# Reading an antibody interface with MerP, change by change

An aspartate sat on a loop of the target, with antibody lysines and a tyrosine around its side chain and a glycine against its backbone. It belonged to MerP, the binding protein of a MerTP family mercury permease from Actinomycetota. The binder was an antibody Fv. Nothing here was measured: both the structures and the binding effects are computational predictions.

Target sequence: MSEFTADGTDRTTTLKISGLTCEHCVAHVTEELEALPGVKNVSVILNKGGQSVATVVSDVVVDDAALAAAVDEAGDYVLDAVERDAV

Starting design: VH: QVQLVQSGAEVKKPGSSVKVSCKASGGNFDSDAISWVRQAPGQGLEYLGYIIAYSGYANYNEKFKGRVTITADKSTSTAYMELSSLRSEDTAVYYCARAKASPGSSPFNLKVWGQGTMVTVSS VL: DVVMTQSPLSLPVTLGQPASISCRSSQSLVSSNGKTYLNWFQQRPGQSPRRLIYKVSRRTSGVPDRFSGSGSGTDFTLKISRVEAEDVGVYYCMQGTYDPPTFGQGTKLEIK

Structure prediction before any mutation:
């Protein structure tokens, strides 16, 4: 059984985030991004003192405002860039 | 989703102590700050103190320092608040509330609240 | 301690009309990091407080867009563009810039 309904295509969105300093920061960002509707997976590569990278896999387009709000809810972090894969 | 479930109502005599529990589910407790806030009947909100779960660091409103102790048990994802030397004016609903705890997050951004625990102090 | 003063303390409102609640702090709430940790909570009758707004103007997920927060420094406002029956309750501002955090006295919103 391999059929999907409707779209069936996951999207990958890459976020560049400043201000993460530890595993707890990563946990906060992960939690808030995972709570967004349509998000399937979040992974974060911590870059202390620079831009950390969050990879968000979703089955819908998650708009920039929703991504920015999730990052702001997670803490005093700055969403520097949103990069989307070609669709 | 994160939830906080508190222990049940208590009736206490003046001079005794009460310990209220706050069990977290659905999040990462180790990365939480748990605050305690009370509300006397018909009154506003009053902050008691907080604990950072991953370090065990607790800090108290000076008004209650010496009577309040806040602790956390990471193995059960549960925070505790103990208030000693109870007086009738300590009659209130006691709430726990969750914020994110890290160098990049304020421990006072109280997003998730428990259901409250009524503590009645009477003779 | 930072004193938070709300006005009005009682706010009767006709359904569908706007409401505005003022909150003033005894000192600037701008932190050394440039952020302002001013929050608004709603407490419906018999319920726990619910965070509506954080960092002055950021709406918590699931809060209707008829709620908005504004202000800076020492003066802050919560606005409800069109009051609905479910909005009945007590509204609190809270500052989280200084330890300990402190709450306003509350504003009771009622439908008249």
């Amino acid at each position: 059984m391999s059929e999907f309904t409707a779209d069936g295509t996951d999207r990958t969105t890459t976020l560049k985030i400043s201000g993460l300093t530890c595993e707890h920061c990563v946990a906060h960002v992960t939690e808030e991004l995972e709570a967004l509707p349509g998000v399937k997976n979040v992974s974060v590569i911590l870059n202390k003192g620079g831009q950390s990278v969050a990879t968000v896999v979703s089955d819908v387009v998650v708009d920039d405002a929703a991504l920015a709000a999730a990052v702001d809810e997670a803490g005093d972090y700055v969403l520097d860039a949103v990069e989307r894969d070609a669709v | 989703q994160v939830q906080l479930v508190q222990s049940g109502a208590e009736v206490k005599k003046p001079g005794s102590s009460v310990k209220v529990s706050c069990k977290a589910s659905g999040g990462n407790f180790d990365s939480d700050a748990i605050s305690w806030v009370r509300q006397a009947p018909g009154q506003g909100l009053e902050y008691l103190g907080y604990i950072i779960a991953y370090s065990g660091y607790a800090n108290y409103n000076e008004k209650f320092k010496g009577r309040v102790t806040i602790t956390a048990d990471k193995s059960t994802s549960t925070a505790y608040m103990e208030l000693s030397s109870l007086r009738s004016e300590d009659t209130a609903v006691y709430y726990c509330a969750r914020a994110k705890a890290s160098p990049g997050s304020s421990p006072f951004n109280l997003k998730v609240w428990g259901q409250g625990t009524m503590v009645t102090v009477s003779s | 301690d930072v004193v938070m003063t709300q006005s009005p303390l009682s706010l009767p409102v006709t359904l569908g009309q706007p409401a505005s609640i003022s909150c003033r702090s005894s000192q600037s709430l701008v932190s050394s990091n440039g952020k302002t940790y001013l929050n608004w909570f709603q407490q419906r009758p018999g319920q726990s407080p619910r965070r509506l707004i954080y960092k002055v103007s950021r709406r918590t997920s699931g809060v209707p867009d008829r709620f908005s927060g504004s202000g800076s420094g020492t003066d802050f406002t919560l606005k409800i563009s069109r009051v609905e029956a479910e909005d009945v309750g007590v509204y609190y501002c809270m500052q989280g810039t200084y330890d300990p955090p402190t709450f306003g006295q509350g504003t009771k919103l009622e439908i008249k």

Binder residues carry H: for the heavy chain or L: for the light chain, and are numbered sequentially along each. Target residues have no prefix, so the aspartate is D76, and H24 is a target histidine.

In the starting model, the heavy chain met H24, H28, E31 and E32 on a helical stretch, and its CDR-H3 loop also reached D76 and Y77. The light chain faced the acidic D72, E73 and D76.

## Round 1: H:Y54L and H:P103Y

Let's talk about H:Y54L with H:P103Y, a pair that badly hurt predicted binding. H:Y54 in CDR-H2 had rested against H24, while H:P103 in CDR-H3 had grazed T21 and C22. The variant could not be placed reliably on the target, and neither change could be blamed alone.

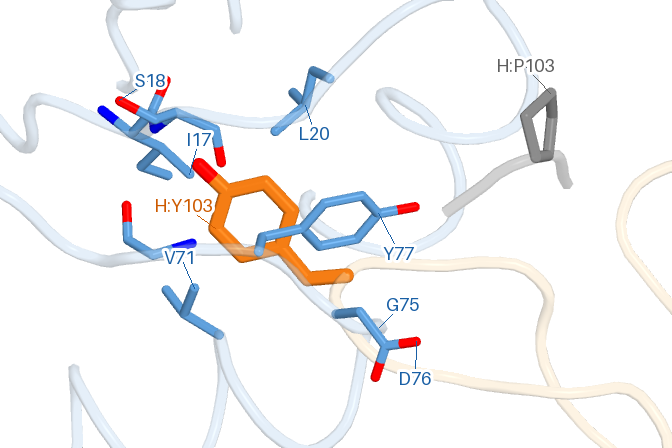
H:P103Y is overlaid on the earlier pose near G75, D76 and Y77, with the old side chain gray, the new one orange and target residues blue. Each close-up shows one of several predicted models, with close polar atoms joined by dashes; a bond that most other predictions lack is treated as absent in the text.

## Round 2: H:K111G

The H:K111G variant seemed, in the model, to bind far less strongly than the best design so far. This CDR-H3 lysine had formed a salt bridge with E32 and leaned on E73. Glycine offers neither charge nor reach, which may explain why no dependable pose emerged.

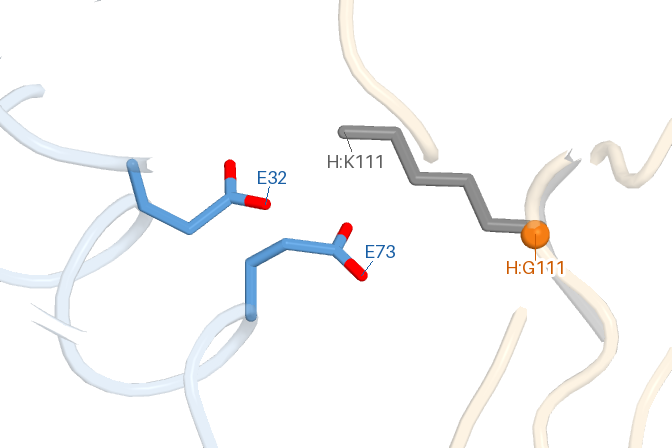
H:K111G is overlaid on the earlier pose beside E32 and E73.

## Round 3: H:S102L

Once H:S102L was introduced, the antibody became a weaker predicted binder. The CDR-H3 serine had touched H24 and hydrogen-bonded to Y77. Leucine may have been too bulky, though its placement was uncertain.

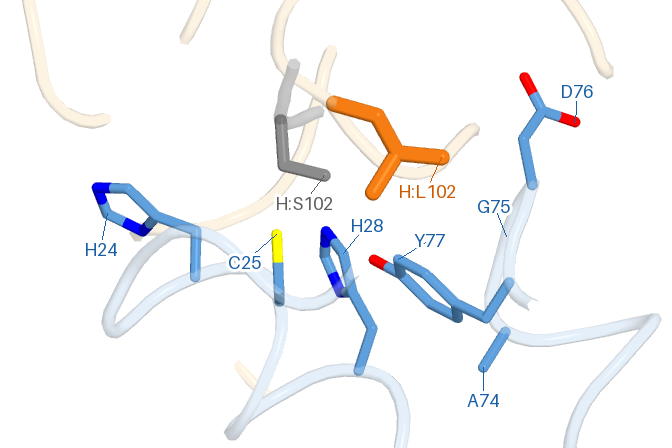
H:S102L is shown with H24, H28 and Y77.

## Round 4: L:K55R

Under L:K55R, the modelled interaction was strongly disfavoured. The CDR-L2 lysine had made salt bridges with D72 and D76 and a hydrogen bond to the D72 backbone. Arginine kept the charge yet gave no trustworthy pose, suggesting that shape mattered too.

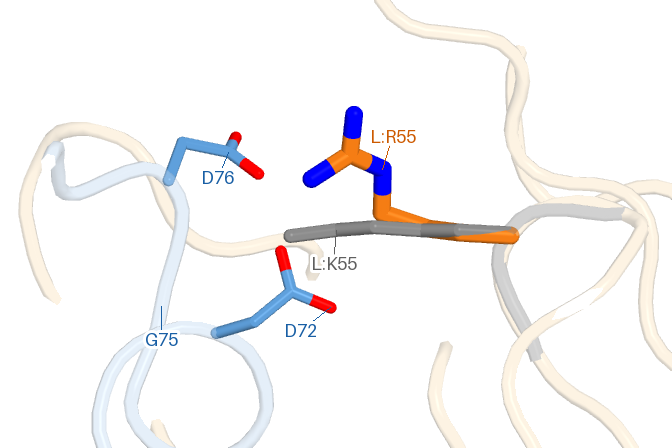
L:K55R is superimposed on the earlier pose near D72, G75 and D76.

## Round 5: H:A101S

For H:A101S, the direction of predicted binding was downward. This CDR-H3 alanine had hydrogen-bonded to H28 through its backbone, which serine could also do in principle. With the new pose unresolved, the contacts did not explain the loss.

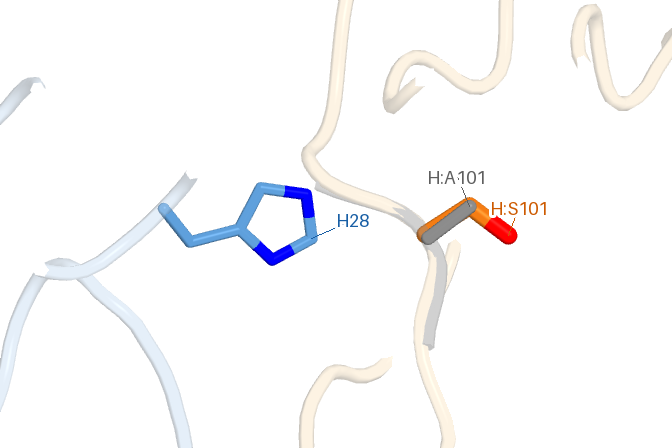
H:A101S is shown beside H28.

## Round 6: H:G104W and L:K55R

The computed effect of H:G104W with L:K55R was strongly negative. H:G104 in CDR-H3 had shared a backbone-to-backbone hydrogen bond with D76, a close approach that tryptophan might obstruct. No reliable pose remained, but replacing the lysine between D72 and D76 had already done comparable harm alone.

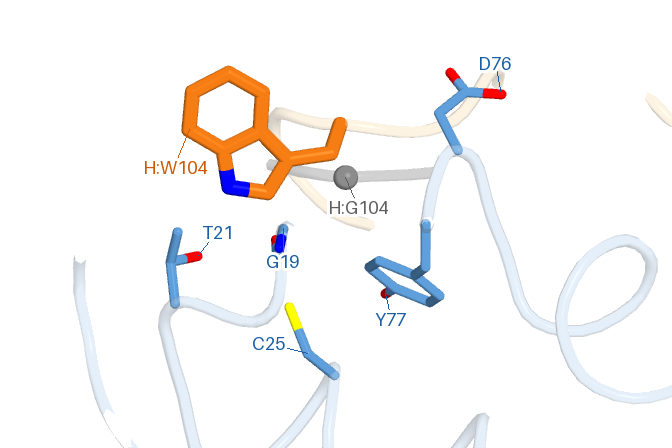
H:G104W is overlaid on the earlier pose near T21, D76 and Y77.

## Round 7: L:K55T

Consider L:K55T, which hurt predicted binding. The pose was uncertain, but a short, neutral threonine cannot reproduce the salt bridges to D72 and D76. Together with arginine's result, this suggested a need for both lysine's charge and its slender shape.

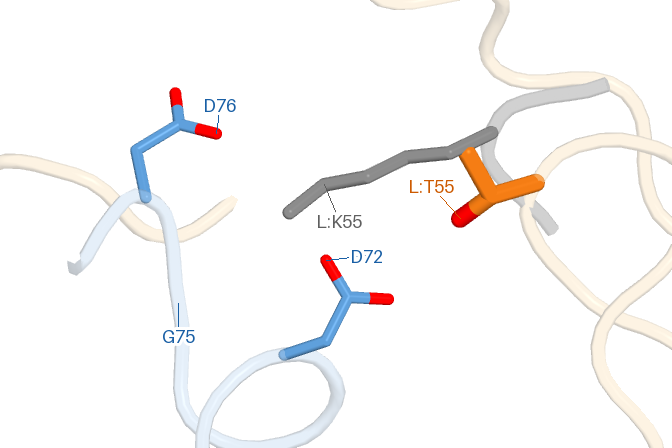
L:K55T is shown with D72, G75 and D76.

## Round 8: H:S102G and H:S106N

With H:S102G and H:S106N, the modelled antibody seemed to bind more strongly, and both changes were carried forward. Glycine gave up the serine's contacts with H24 and Y77, while H:106 made no lasting contact before or after. Elsewhere, H:P103 settled against C22 and H:K111 gained a salt bridge with E73. Glycine may have let CDR-H3 adjust where leucine could not, but the two changes were never tested separately.

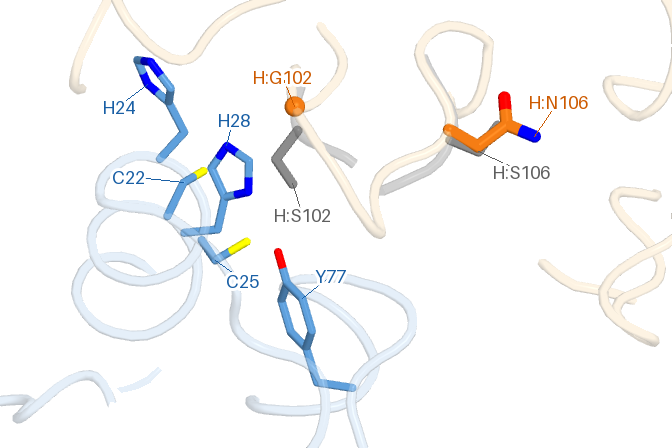
H:S102G and H:S106N are shown with C22, H24, H28 and Y77.

## Round 9: H:S105I

Once H:S105I went in, predicted binding weakened. The CDR-H3 serine had hydrogen-bonded to H28, whereas isoleucine only brushed C25, H28 and Y77. The H:P103 contact with C22 and the H:G104 bond to D76 also disappeared, as though the branched side chain had displaced the loop.

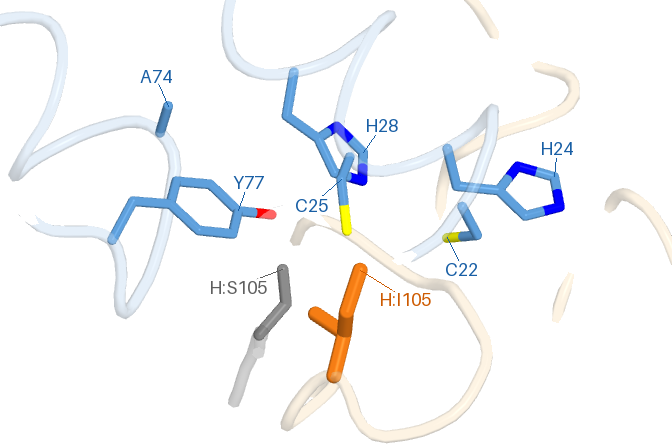
H:S105I is shown among C25, H28 and Y77.

## Round 10: H:S105G

Under H:S105G, the computed interaction was disfavoured. Glycine lost the hydrogen bond and merely skimmed H28 and Y77, and a new bond from the H:P103 backbone to Y77 did not compensate. Since both larger and smaller replacements fared worse, serine's hydroxyl probably mattered.

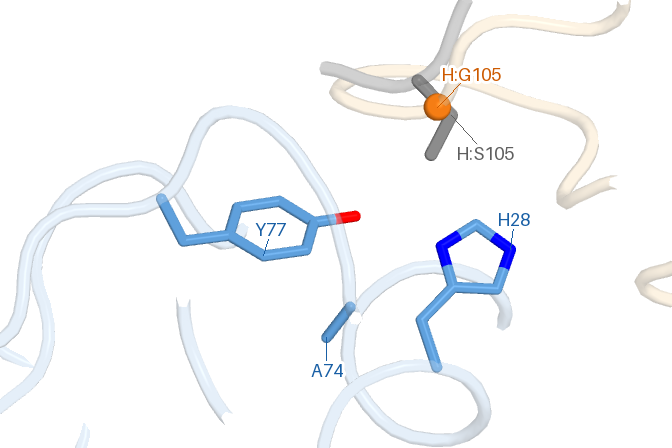
H:S105G is shown with H28, A74 and Y77.

## Round 11: H:P103F and L:Y37H

In short, H:P103F with L:Y37H sent predicted binding sharply downward. The proline had rested on C22, and the CDR-L1 tyrosine had lain against D76 and hydrogen-bonded to it. Phenylalanine could have reshaped the loop, or histidine fallen short of D76, but there was no credible pose to tell these apart.

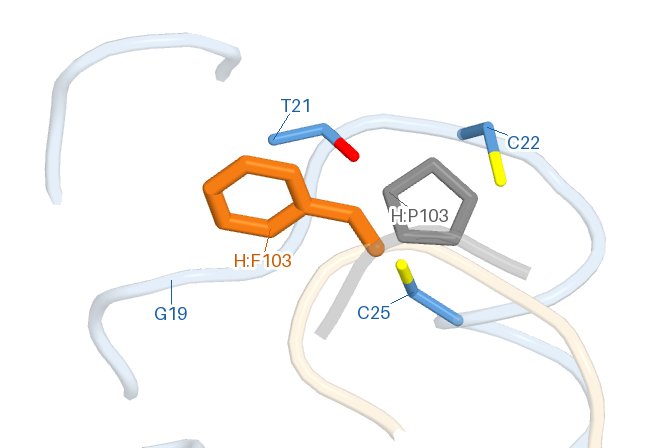
H:P103F is superimposed on the earlier pose near T21, C22 and C25.

## Round 12: H:Y54Q and H:G104F

The predicted effect of H:Y54Q with H:G104F was severely negative. The pair removed the aromatic ring beside H24 and added bulk where the backbone met D76. Either could have been responsible, and the variant had no convincing placement.

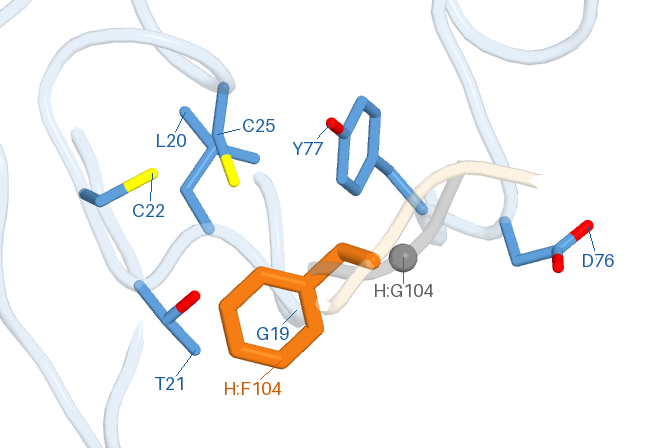
H:G104F is overlaid on the earlier pose near T21, D76 and Y77.

## Round 13: H:N28T and H:G104D

Let's turn to H:N28T with H:G104D, which greatly hurt modelled binding. In CDR-H1, asparagine had grazed A27 and E31, and threonine grazed only E31. The new aspartate kept the backbone bond to D76, hydrogen-bonded to T21 and pressed against C25 and Y77, while H:S31 lost its packing against H24. Placing a negative charge near D76 may have cost more than the added contacts returned, though that change was not isolated.

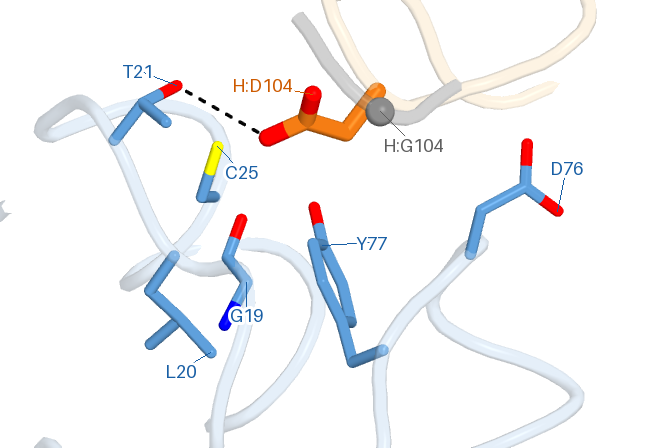
H:G104D is shown with T21, C25, D76 and Y77.

## Round 14: L:Y54M

The L:Y54M variant appeared to bind more strongly in the prediction and became the best design so far. The framework tyrosine had hydrogen-bonded to D72 and the E73 backbone. Methionine lost those bonds but stayed against both residues. L:R58 gained contact with A69, while H:K111 lost its salt bridge with E73. A flexible side chain perhaps fitted this helix better than a rigid ring.

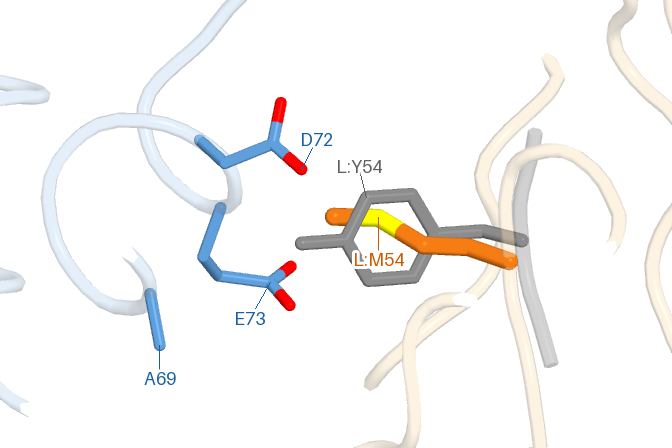
L:Y54M is shown with A69, D72 and E73.

## Round 15: H:N28V and H:Y54S

Once H:N28V and H:Y54S were introduced, the antibody became a far weaker predicted binder. Valine lost the faint contacts with A27 and E31, and serine lost the tyrosine's hold on H24. H:S31 also stopped packing against H24, although the H:P103 backbone gained a bond to Y77. Uncovering H24 was a plausible cause, but the valine may have contributed.

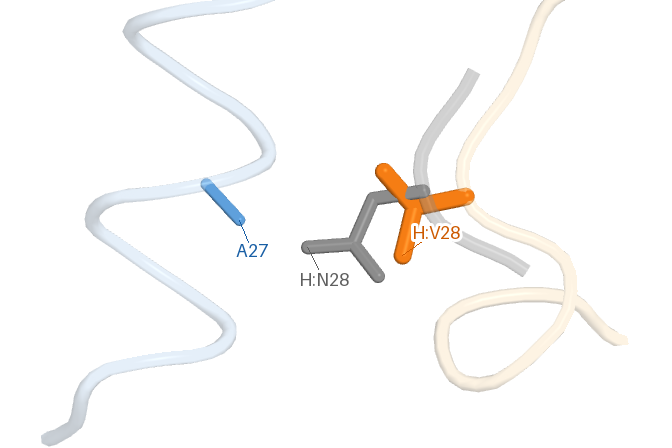
H:N28V is shown beside A27.

## Round 16: L:Y98H

Under L:Y98H, the modelled interaction was favoured, and the change was kept. Neither tyrosine nor histidine at this CDR-L3 position touched the target consistently, so the contacts left the gain unexplained.

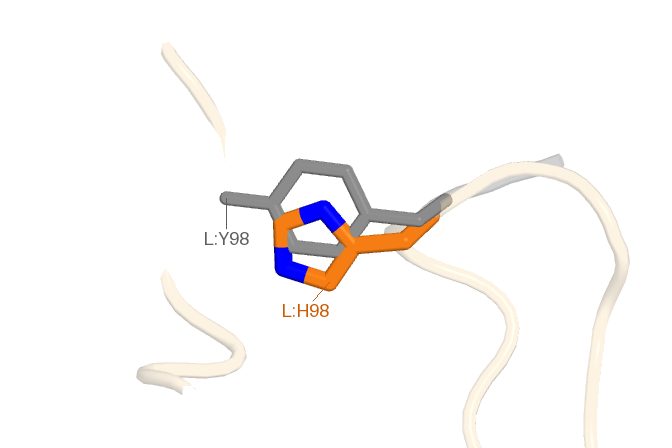
L:Y98H is shown with no target residue close enough to draw.

## Round 17: H:S31G

For H:S31G, predicted binding moved downward. The CDR-H1 serine had nestled against H24 and hydrogen-bonded to it. Glycine instead made a backbone bond to H28, and H:P103 gained one to Y77. These apparently did not replace the side-chain contact with H24.

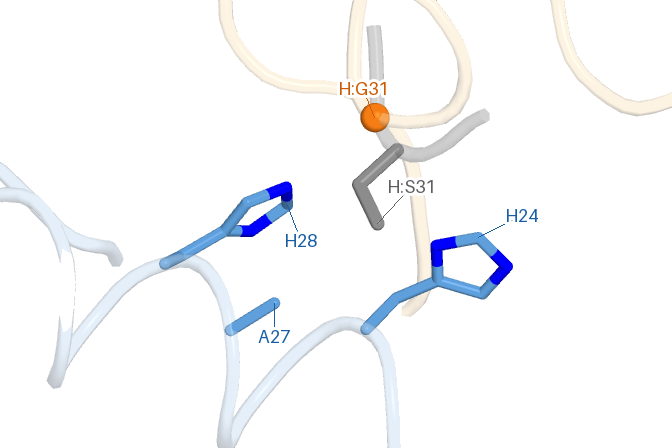
H:S31G is shown with H24, A27 and H28.

## What MerP wants from a binder

The best design overall came from round 16 and carried H:S102G, H:S106N, L:Y54M and L:Y98H. Its predicted binding was far better than the starting design's, and its interface was modelled with confidence.

Final design: VH: QVQLVQSGAEVKKPGSSVKVSCKASGGNFDSDAISWVRQAPGQGLEYLGYIIAYSGYANYNEKFKGRVTITADKSTSTAYMELSSLRSEDTAVYYCARAKAGPGSNPFNLKVWGQGTMVTVSS VL: DVVMTQSPLSLPVTLGQPASISCRSSQSLVSSNGKTYLNWFQQRPGQSPRRLIMKVSRRTSGVPDRFSGSGSGTDFTLKISRVEAEDVGVYYCMQGTHDPPTFGQGTKLEIK

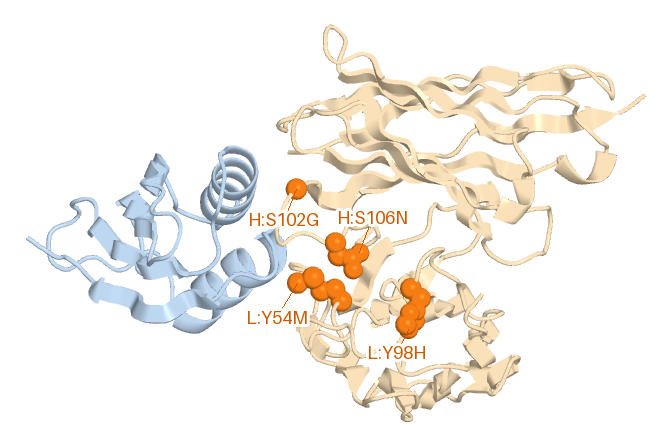
The final complex is shown with the target pale blue, the binder pale orange and side chains that differ from the start as orange spheres.

The predictions favoured positive side chains facing the target's acids, most clearly lysine at H:111 for E32 and at L:55 for D72 and D76. H:R98, H:K100, L:R51 and L:R58 also formed salt bridges, but were never varied. Around H24, the preferred residues were serine at H:31 and tyrosine at H:54, while L:Y37 held D76. The evidence for both tyrosines came only from paired changes.

In CDR-H3, the predictions favoured compact residues: H:A101, H:G102 (introduced with H:N106), H:P103 against C22, H:G104 against the D76 backbone, and H:S105, although its bond to H28 was not a steady feature of the final model. They also preferred methionine at L:54 against D72 and E73, and histidine at L:98 for reasons that remained unclear.

By the same predictions, the things to avoid were bulk from H:101 to H:105, replacing the lysines at H:111 or L:55, and probably exposing H24 or adding negative charge beside D76.